# Editing a minibinder against a Nocardioides DUF1876 protein

The target is a DUF1876 domain-containing protein from Nocardioides.

Target sequence: MELTTTRWDVQVFLSEKDGTTHAEARLSSSRREHLSGTGTARLSPEDHVDVAEIGYELATARALMDLGERLRHVAQADIEALAQY

Starting binder sequence: SMVTEEQLDEIMRQFGQAMLRLFEQIVAKGLPVTDDLLDDMRRLRAQGESQGDPEFIAEVDDLMAYALRVRAQ

Here is the predicted structure of the unmutated complex.
């Protein structure tokens, strides 16, 4: 028997407006129509670090955490729906 | 292929480790420790509790303790 693998893709879409970075992590090929997570990060004037990449990193981390939690919930529900674990 | 609860827990544990490393780097870059950042760390801690991962919980607690000490200065 050969090893069987499946690939999923996650795309992270980033936008920035008025110092706020918004991230959406979208799972491609989701069994659910549109499974995605979102997160935001705001760099305030008091931060002393105004590198846009840090805002992107934090917003992305939050979006990925949100997506992971939603995916865990879906997987848990699917496990419970089966007659057998 | 089907995912068991044990496999799901392992995937979430590895994901939590990656997120902890990212927050460590963010704190190390000198960003102010905001309530929102502490809330992110509390969410990671709660994941460690749900997975019974005391080593991960201790790492998150160490980061939170450091972050709170820096904030108090």
């Amino acid at each position: 028997m050969e090893l069987t693998t499946t690939r999923w893709d996650v795309q992270v879409f980033l936008s920035e407006k008025d110092g706020t970075t918004h991230a959406e992590a979208r799972l491609s090929s989701s069994r659910r129509e549109h499974l995605s997570g979102t997160g935001t990060a705001r760099l305030s004037p008091e931060d002393h670090v105004d590198v846009a990449e840090i805002g992107y990193e934090l917003a992305t981390a939050r979006a990925l955490m949100d997506l992971g939690e939603r995916l865990r919930h879906v997987a848990q529900a699917d496990i419970e729906a089966l007659a057998q674990y | 292929s089907m995912v068991t609860e044990e496999q799901l827990d392992e995937i979430m544990r590895q994901f939590g480790q990656a997120m902890l490393r990212l927050f460590e780097q963010i704190v190390a870059k000198g960003l102010p420790v905001t309530d929102d950042l502490l809330d992110d760390m509390r969410r990671l801690r709660a994941q460690g509790e749900s997975q019974g991962d005391p080593e991960f919980i201790a790492e998150v607690d160490d980061l939170m303790a450091y972050a709170l000490r820096v904030r108090a200065q």

Nothing here is measured in a lab: every structure is computed, and each effect is judged from a model's assessment of the interface.

## Design 1: L22D

L22D is predicted to impair binding, so the starting design stays. In the binder's first helix, L22 rests against target A61, whereas the aspartate variant cannot be placed reliably. A charge probably fits poorly against alanine's nonpolar methyl group.

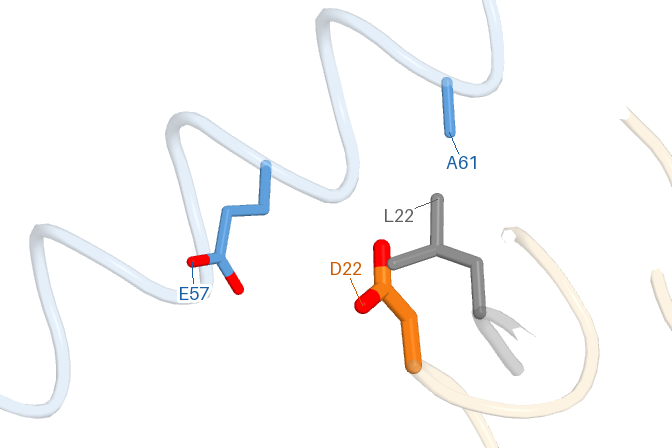
Binder edit L22D, with the old side chain in gray, the new one in orange, and target E57 and A61 in blue. These views use one predicted model apiece and draw its polar contacts as dashes; the description keeps to bonds found in a majority of the models.

## Design 2: M19F+Q25R

M19F+Q25R is predicted to improve binding greatly, and both edits are carried forward. In the first helix, binder M19 touches only target M65, while F19 spreads across L58, A61, R62 and M65. Binder Q25 has no stable partner, but R25 forms a salt bridge with target E57.

The binder also shifts: its V3 reaches target W8, its L8 trades A75 for L71, its M12 trades R72 for G68, and its L22 leaves A61. Broader packing and charge pairing may both help, though this design cannot separate them.

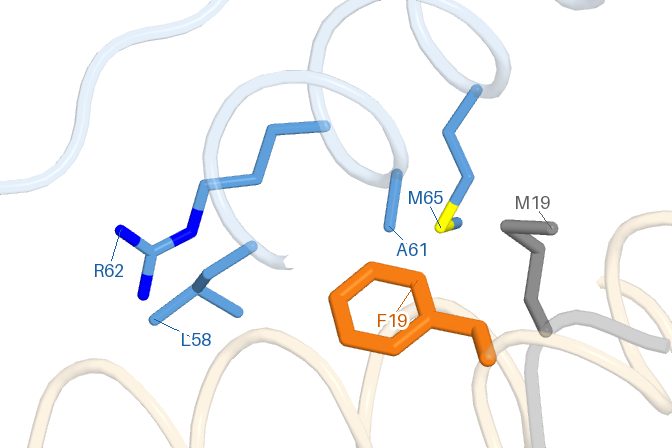
Binder edit M19F beside target L58, A61, R62 and M65.

## Design 3: L22Y

With L22Y, the binder is far less likely to bind, by the model, than the best design so far. Binder L22 now lies against target E57 and L58, and tyrosine leaves the binding arrangement uncertain. Taken with L22D, this suggests a preference for a moderately sized nonpolar side chain. Leucine stays.

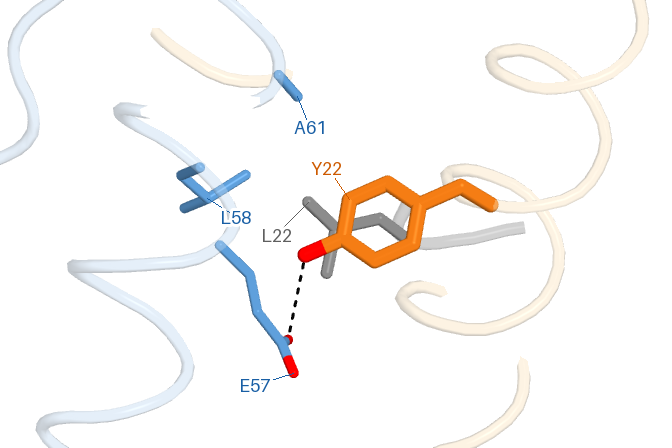
Binder edit L22Y near target E57, L58 and A61.

## Design 4: F19W+L37D

F19W+L37D is predicted to be very harmful and is dropped. Binder F19 covers target L58, A61, R62 and M65, and binder L37, in the second helix, also meets L58. The variant has no dependable placement. Tryptophan may be too large, or aspartate may bury a charge, and either could explain the result.

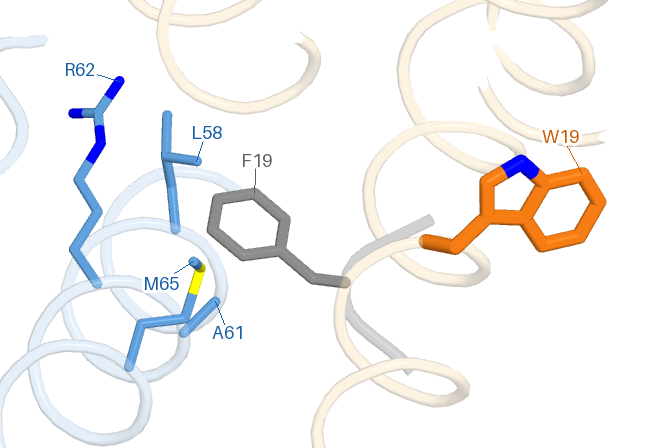
Binder edit F19W, overlaid on the earlier design's pose, with target L58, A61, R62 and M65.

## Design 5: L8F

L8F is predicted to be neutral and is not kept. Early in the first helix, binder L8 contacts target L71 and R72, while F8 contacts only L71. The ring seems to be tolerated without adding useful packing.

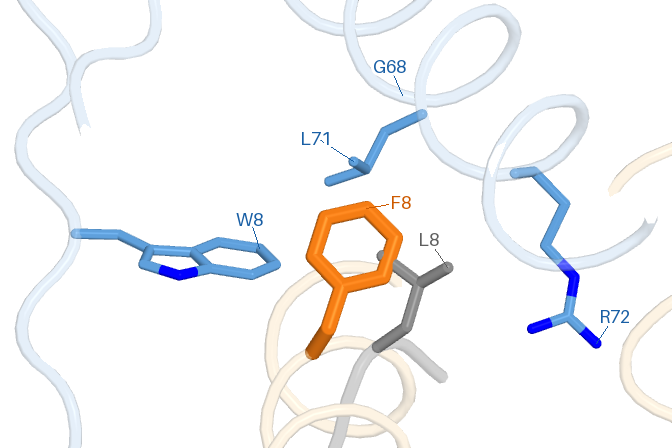
Binder edit L8F among target W8, G68, L71 and R72.

## Design 6: L31E+D40L

L31E+D40L is predicted to impair binding severely, and neither edit is retained. Binder L31, in the loop after the first helix, touches target I54. Binder D40, in the second helix, sits against target R62 and pairs with its charge. The model cannot settle the variant on the target. One edit puts charge at a nonpolar contact and the other removes a salt bridge, so both are plausible causes.

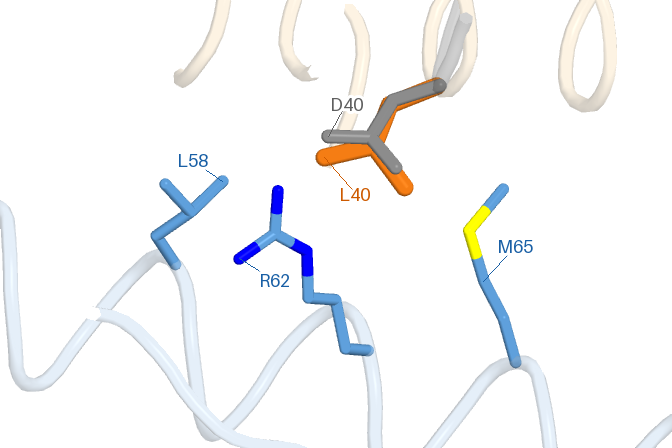
Binder edit D40L with target L58, R62 and M65.

## Design 7: F19K

F19K is predicted to be strongly deleterious, so phenylalanine remains. The binder's ring lies over target L58, A61, R62 and M65, but with lysine no reliable complex emerges. Lysine lacks a broad nonpolar face and would probably bring a positive charge close to that of R62.

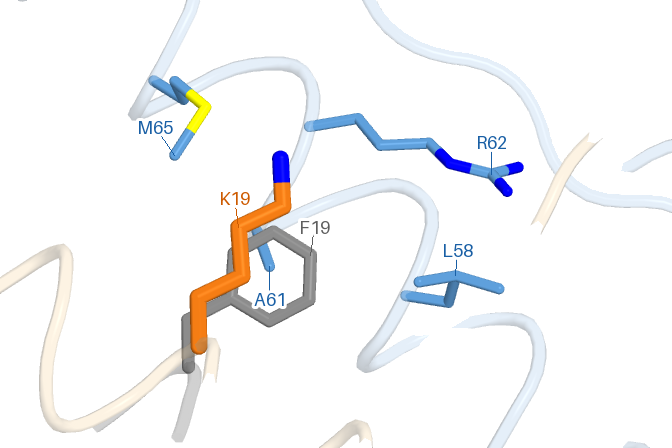
Binder edit F19K alongside target L58, A61, R62 and M65.

## Design 8: D40I

By the model, D40I makes the design much less likely to bind, and it is set aside. Isoleucine cannot reproduce the salt bridge from binder D40 to target R62, and its own contacts are uncertain. Added hydrophobic surface apparently does not compensate for the charge pair.

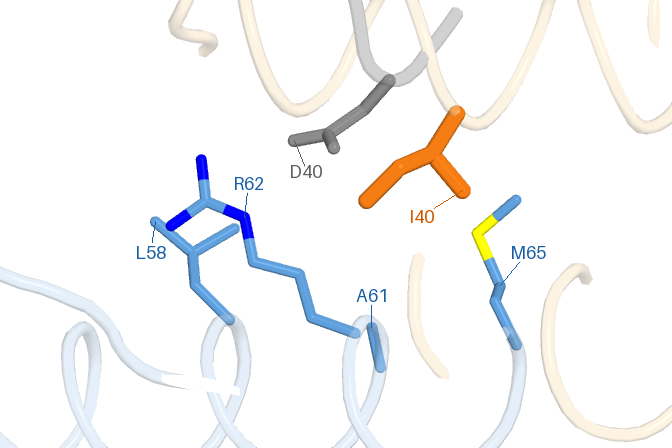
Binder edit D40I near target L58, A61, R62 and M65.

## Design 9: M12L

M12L is predicted to be harmless but brings no gain, so methionine stays. Either side chain reaches from the first helix to target G68, although binder L8 loses touch with target R72 in the variant. Both seem able to cover the backbone that glycine leaves exposed.

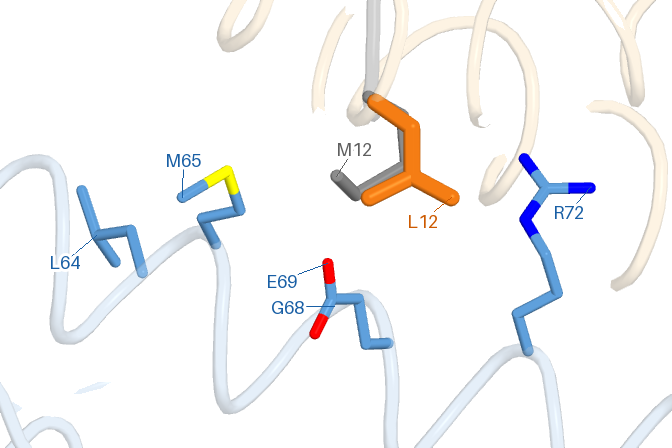
Binder edit M12L with target L64, M65, G68, E69 and R72.

## Design 10: D40E

D40E is predicted to impair binding sharply and is discarded. Glutamate keeps the charge that binder D40 offers target R62, yet the model finds no convincing placement. Charge alone appears insufficient, perhaps because one extra methylene group spoils the geometry of the pair.

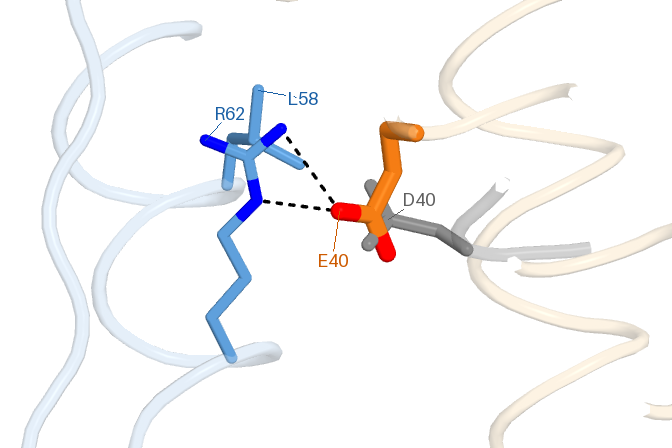
Binder edit D40E beside target L58 and R62.

## Design 11: D40T

D40T is predicted to be very harmful, leaving the best design so far unchanged. Threonine is close to aspartate in size but cannot form its salt bridge with target R62, and the variant's position is unresolved. The edits at binder position 40 together suggest that both short reach and negative charge matter.

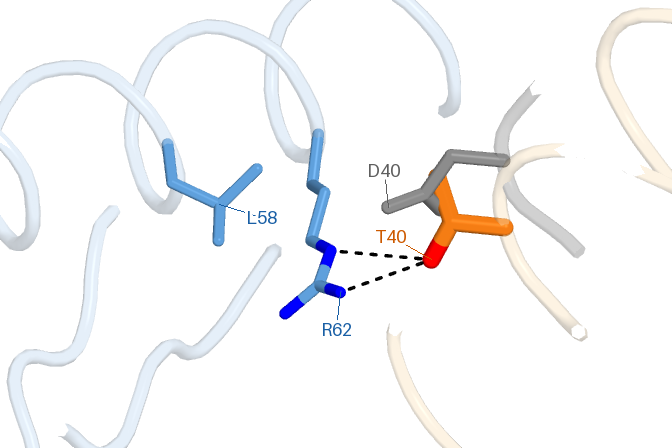
Binder edit D40T near target L58 and R62.

## Design 12: F15I

F15I is predicted to be beneficial and joins the best design so far. In the first helix, binder F15 touches target L64, whereas I15 meets both L64 and M65. Binder T4 also replaces V3 against target W8, and binder L31 leaves target I54. The smaller, branched side chain may nest better against the target helix.

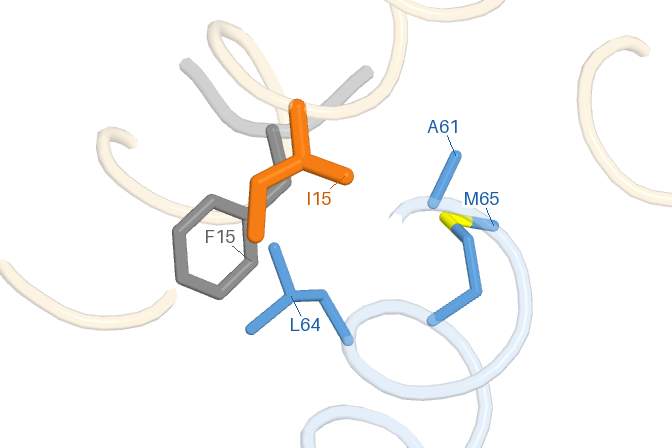
Binder edit F15I with target A61, L64 and M65.

## Design 13: L31F

L31F is predicted to improve binding and is carried forward. Binder L31 at this stage touches target D47, while F31 reaches L43, H48, D50, V51 and I54. Nearby, binder I26 gains target L58, and binder K29 adds a backbone hydrogen bond to target H48 and contact with D50. The ring seems to fill the corner where a target loop meets a helix.

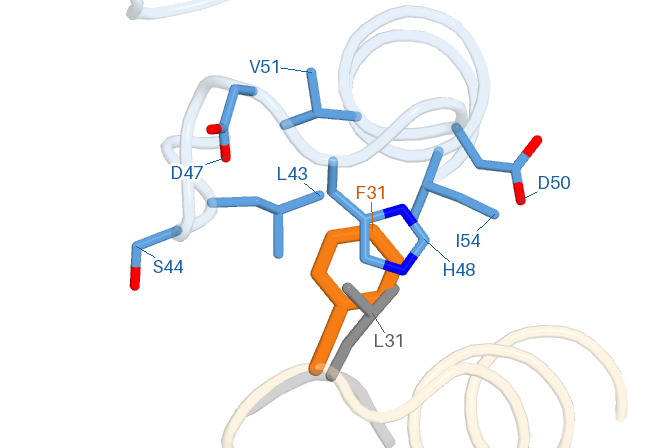
Binder edit L31F among target L43, S44, D47, H48, D50, V51 and I54.

## Design 14: F19M

Restoring methionine with F19M is predicted to be highly deleterious, so F19 stays. Binder M19 keeps target A61 and M65 but gives up L58 and R62. The binder's L37, D40 and L44 also lose their packing against target L58, R62 and M65, respectively. New contacts from binder F23 to target L58 and binder P32 to target S44 do not compensate. This single edit supports a role for the ring itself, possibly including seating the second helix.

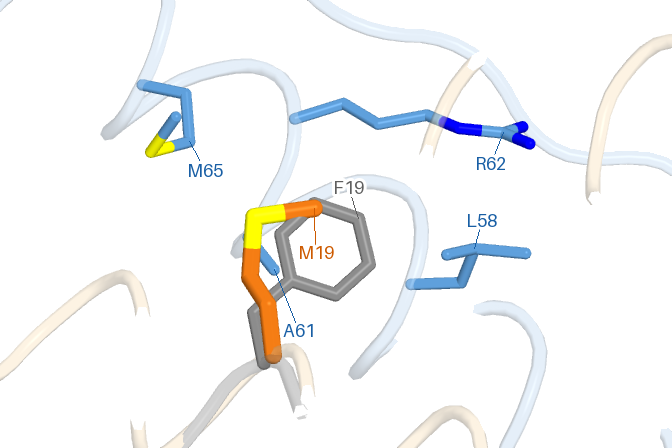
Binder edit F19M beside target L58, A61, R62 and M65.

## Design 15: F31R+Q47W

The F31R+Q47W design is far less likely to bind, by the model, and is not adopted. Of binder F31's partners, R31 retains only target I54. In the second helix, Q47 grazes target M65, while W47 lies against G68 and E69.

The binder moves, with its L8 leaving target L71 and R72 for A75 and its D9 losing a salt bridge to R72. Its F19 and L22 gain target L64 and A61, respectively. Lost loop packing, added tryptophan bulk or both could be responsible.

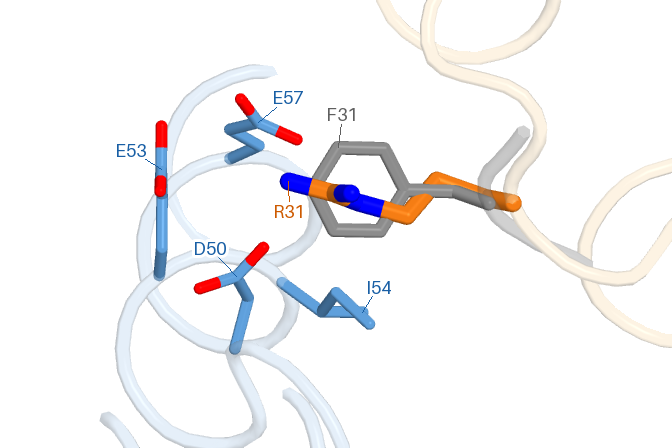
Binder edit F31R, with the old binder overlaid on the new pose, near target D50, E53, I54 and E57.

## Design 16: D36E

D36E is predicted to leave binding about the same, so aspartate stays. Both acids only brush target R62 from the second helix, which may explain why length matters little here. Binder L22 gains contact with target I54 without evident benefit.

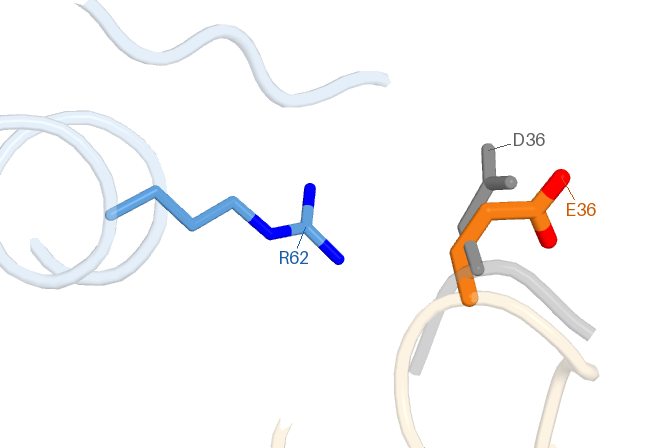
Binder edit D36E next to target R62.

## Design 17: F31Y

F31Y is predicted to be harmful and is dropped. Binder F31 contacts target L43, H48, D50, V51 and I54, but Y31 keeps only V51. The added hydroxyl may be too bulky or too polar to let the ring settle.

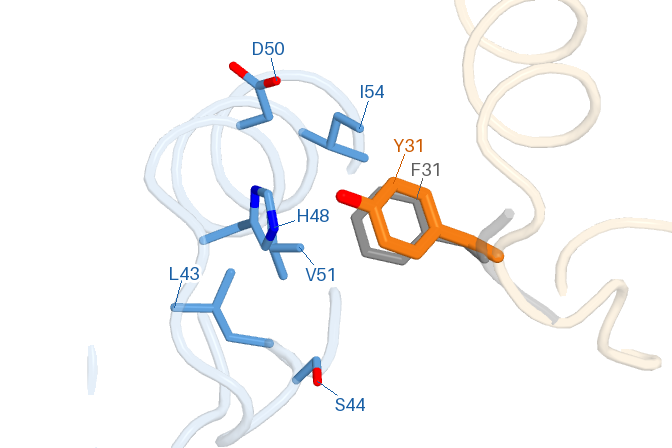
Binder edit F31Y with target L43, S44, H48, D50, V51 and I54.

## What the predictions favor

The best overall is design 13, which carries F15I+M19F+Q25R+L31F and is far more likely to bind, by the model, than the start.

Final binder sequence: SMVTEEQLDEIMRQIGQAFLRLFERIVAKGFPVTDDLLDDMRRLRAQGESQGDPEFIAEVDDLMAYALRVRAQ

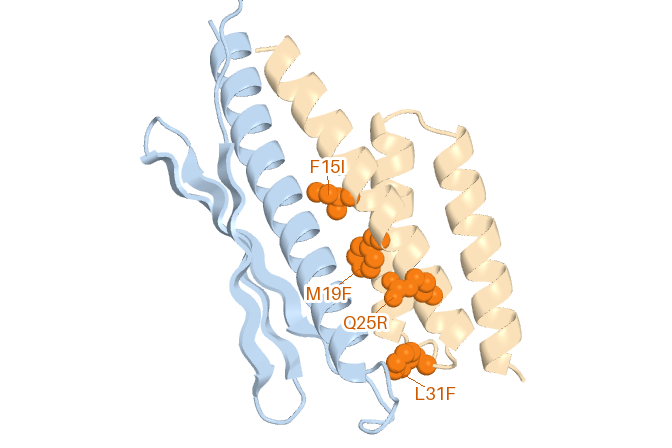
The final complex, with the target in pale blue, the binder in pale orange, and side chains that differ from the start as orange spheres.

The predictions favor two phenylalanines on the binder: F19 over target L58, A61, R62 and M65, and F31 at the loop and helix junction around target V51. They also favor binder D40 facing target R62, where even glutamate is a poor substitute.

Around these, the model prefers medium-sized aliphatic side chains at binder positions 15 and 22. Binder I26, L37 and L44 add nonpolar contacts. Binder D9, R25, K29 and R43 form salt bridges with target R72, E57, D50 and E69, respectively, although none is tested alone. Binder positions 8, 12 and 36 tolerate the conservative edits tried.

The predictions argue against lysine or methionine at binder position 19, aspartate or tyrosine at 22, tyrosine at 31, and any tested replacement for D40. At these sites, shape appears to matter along with chemical class.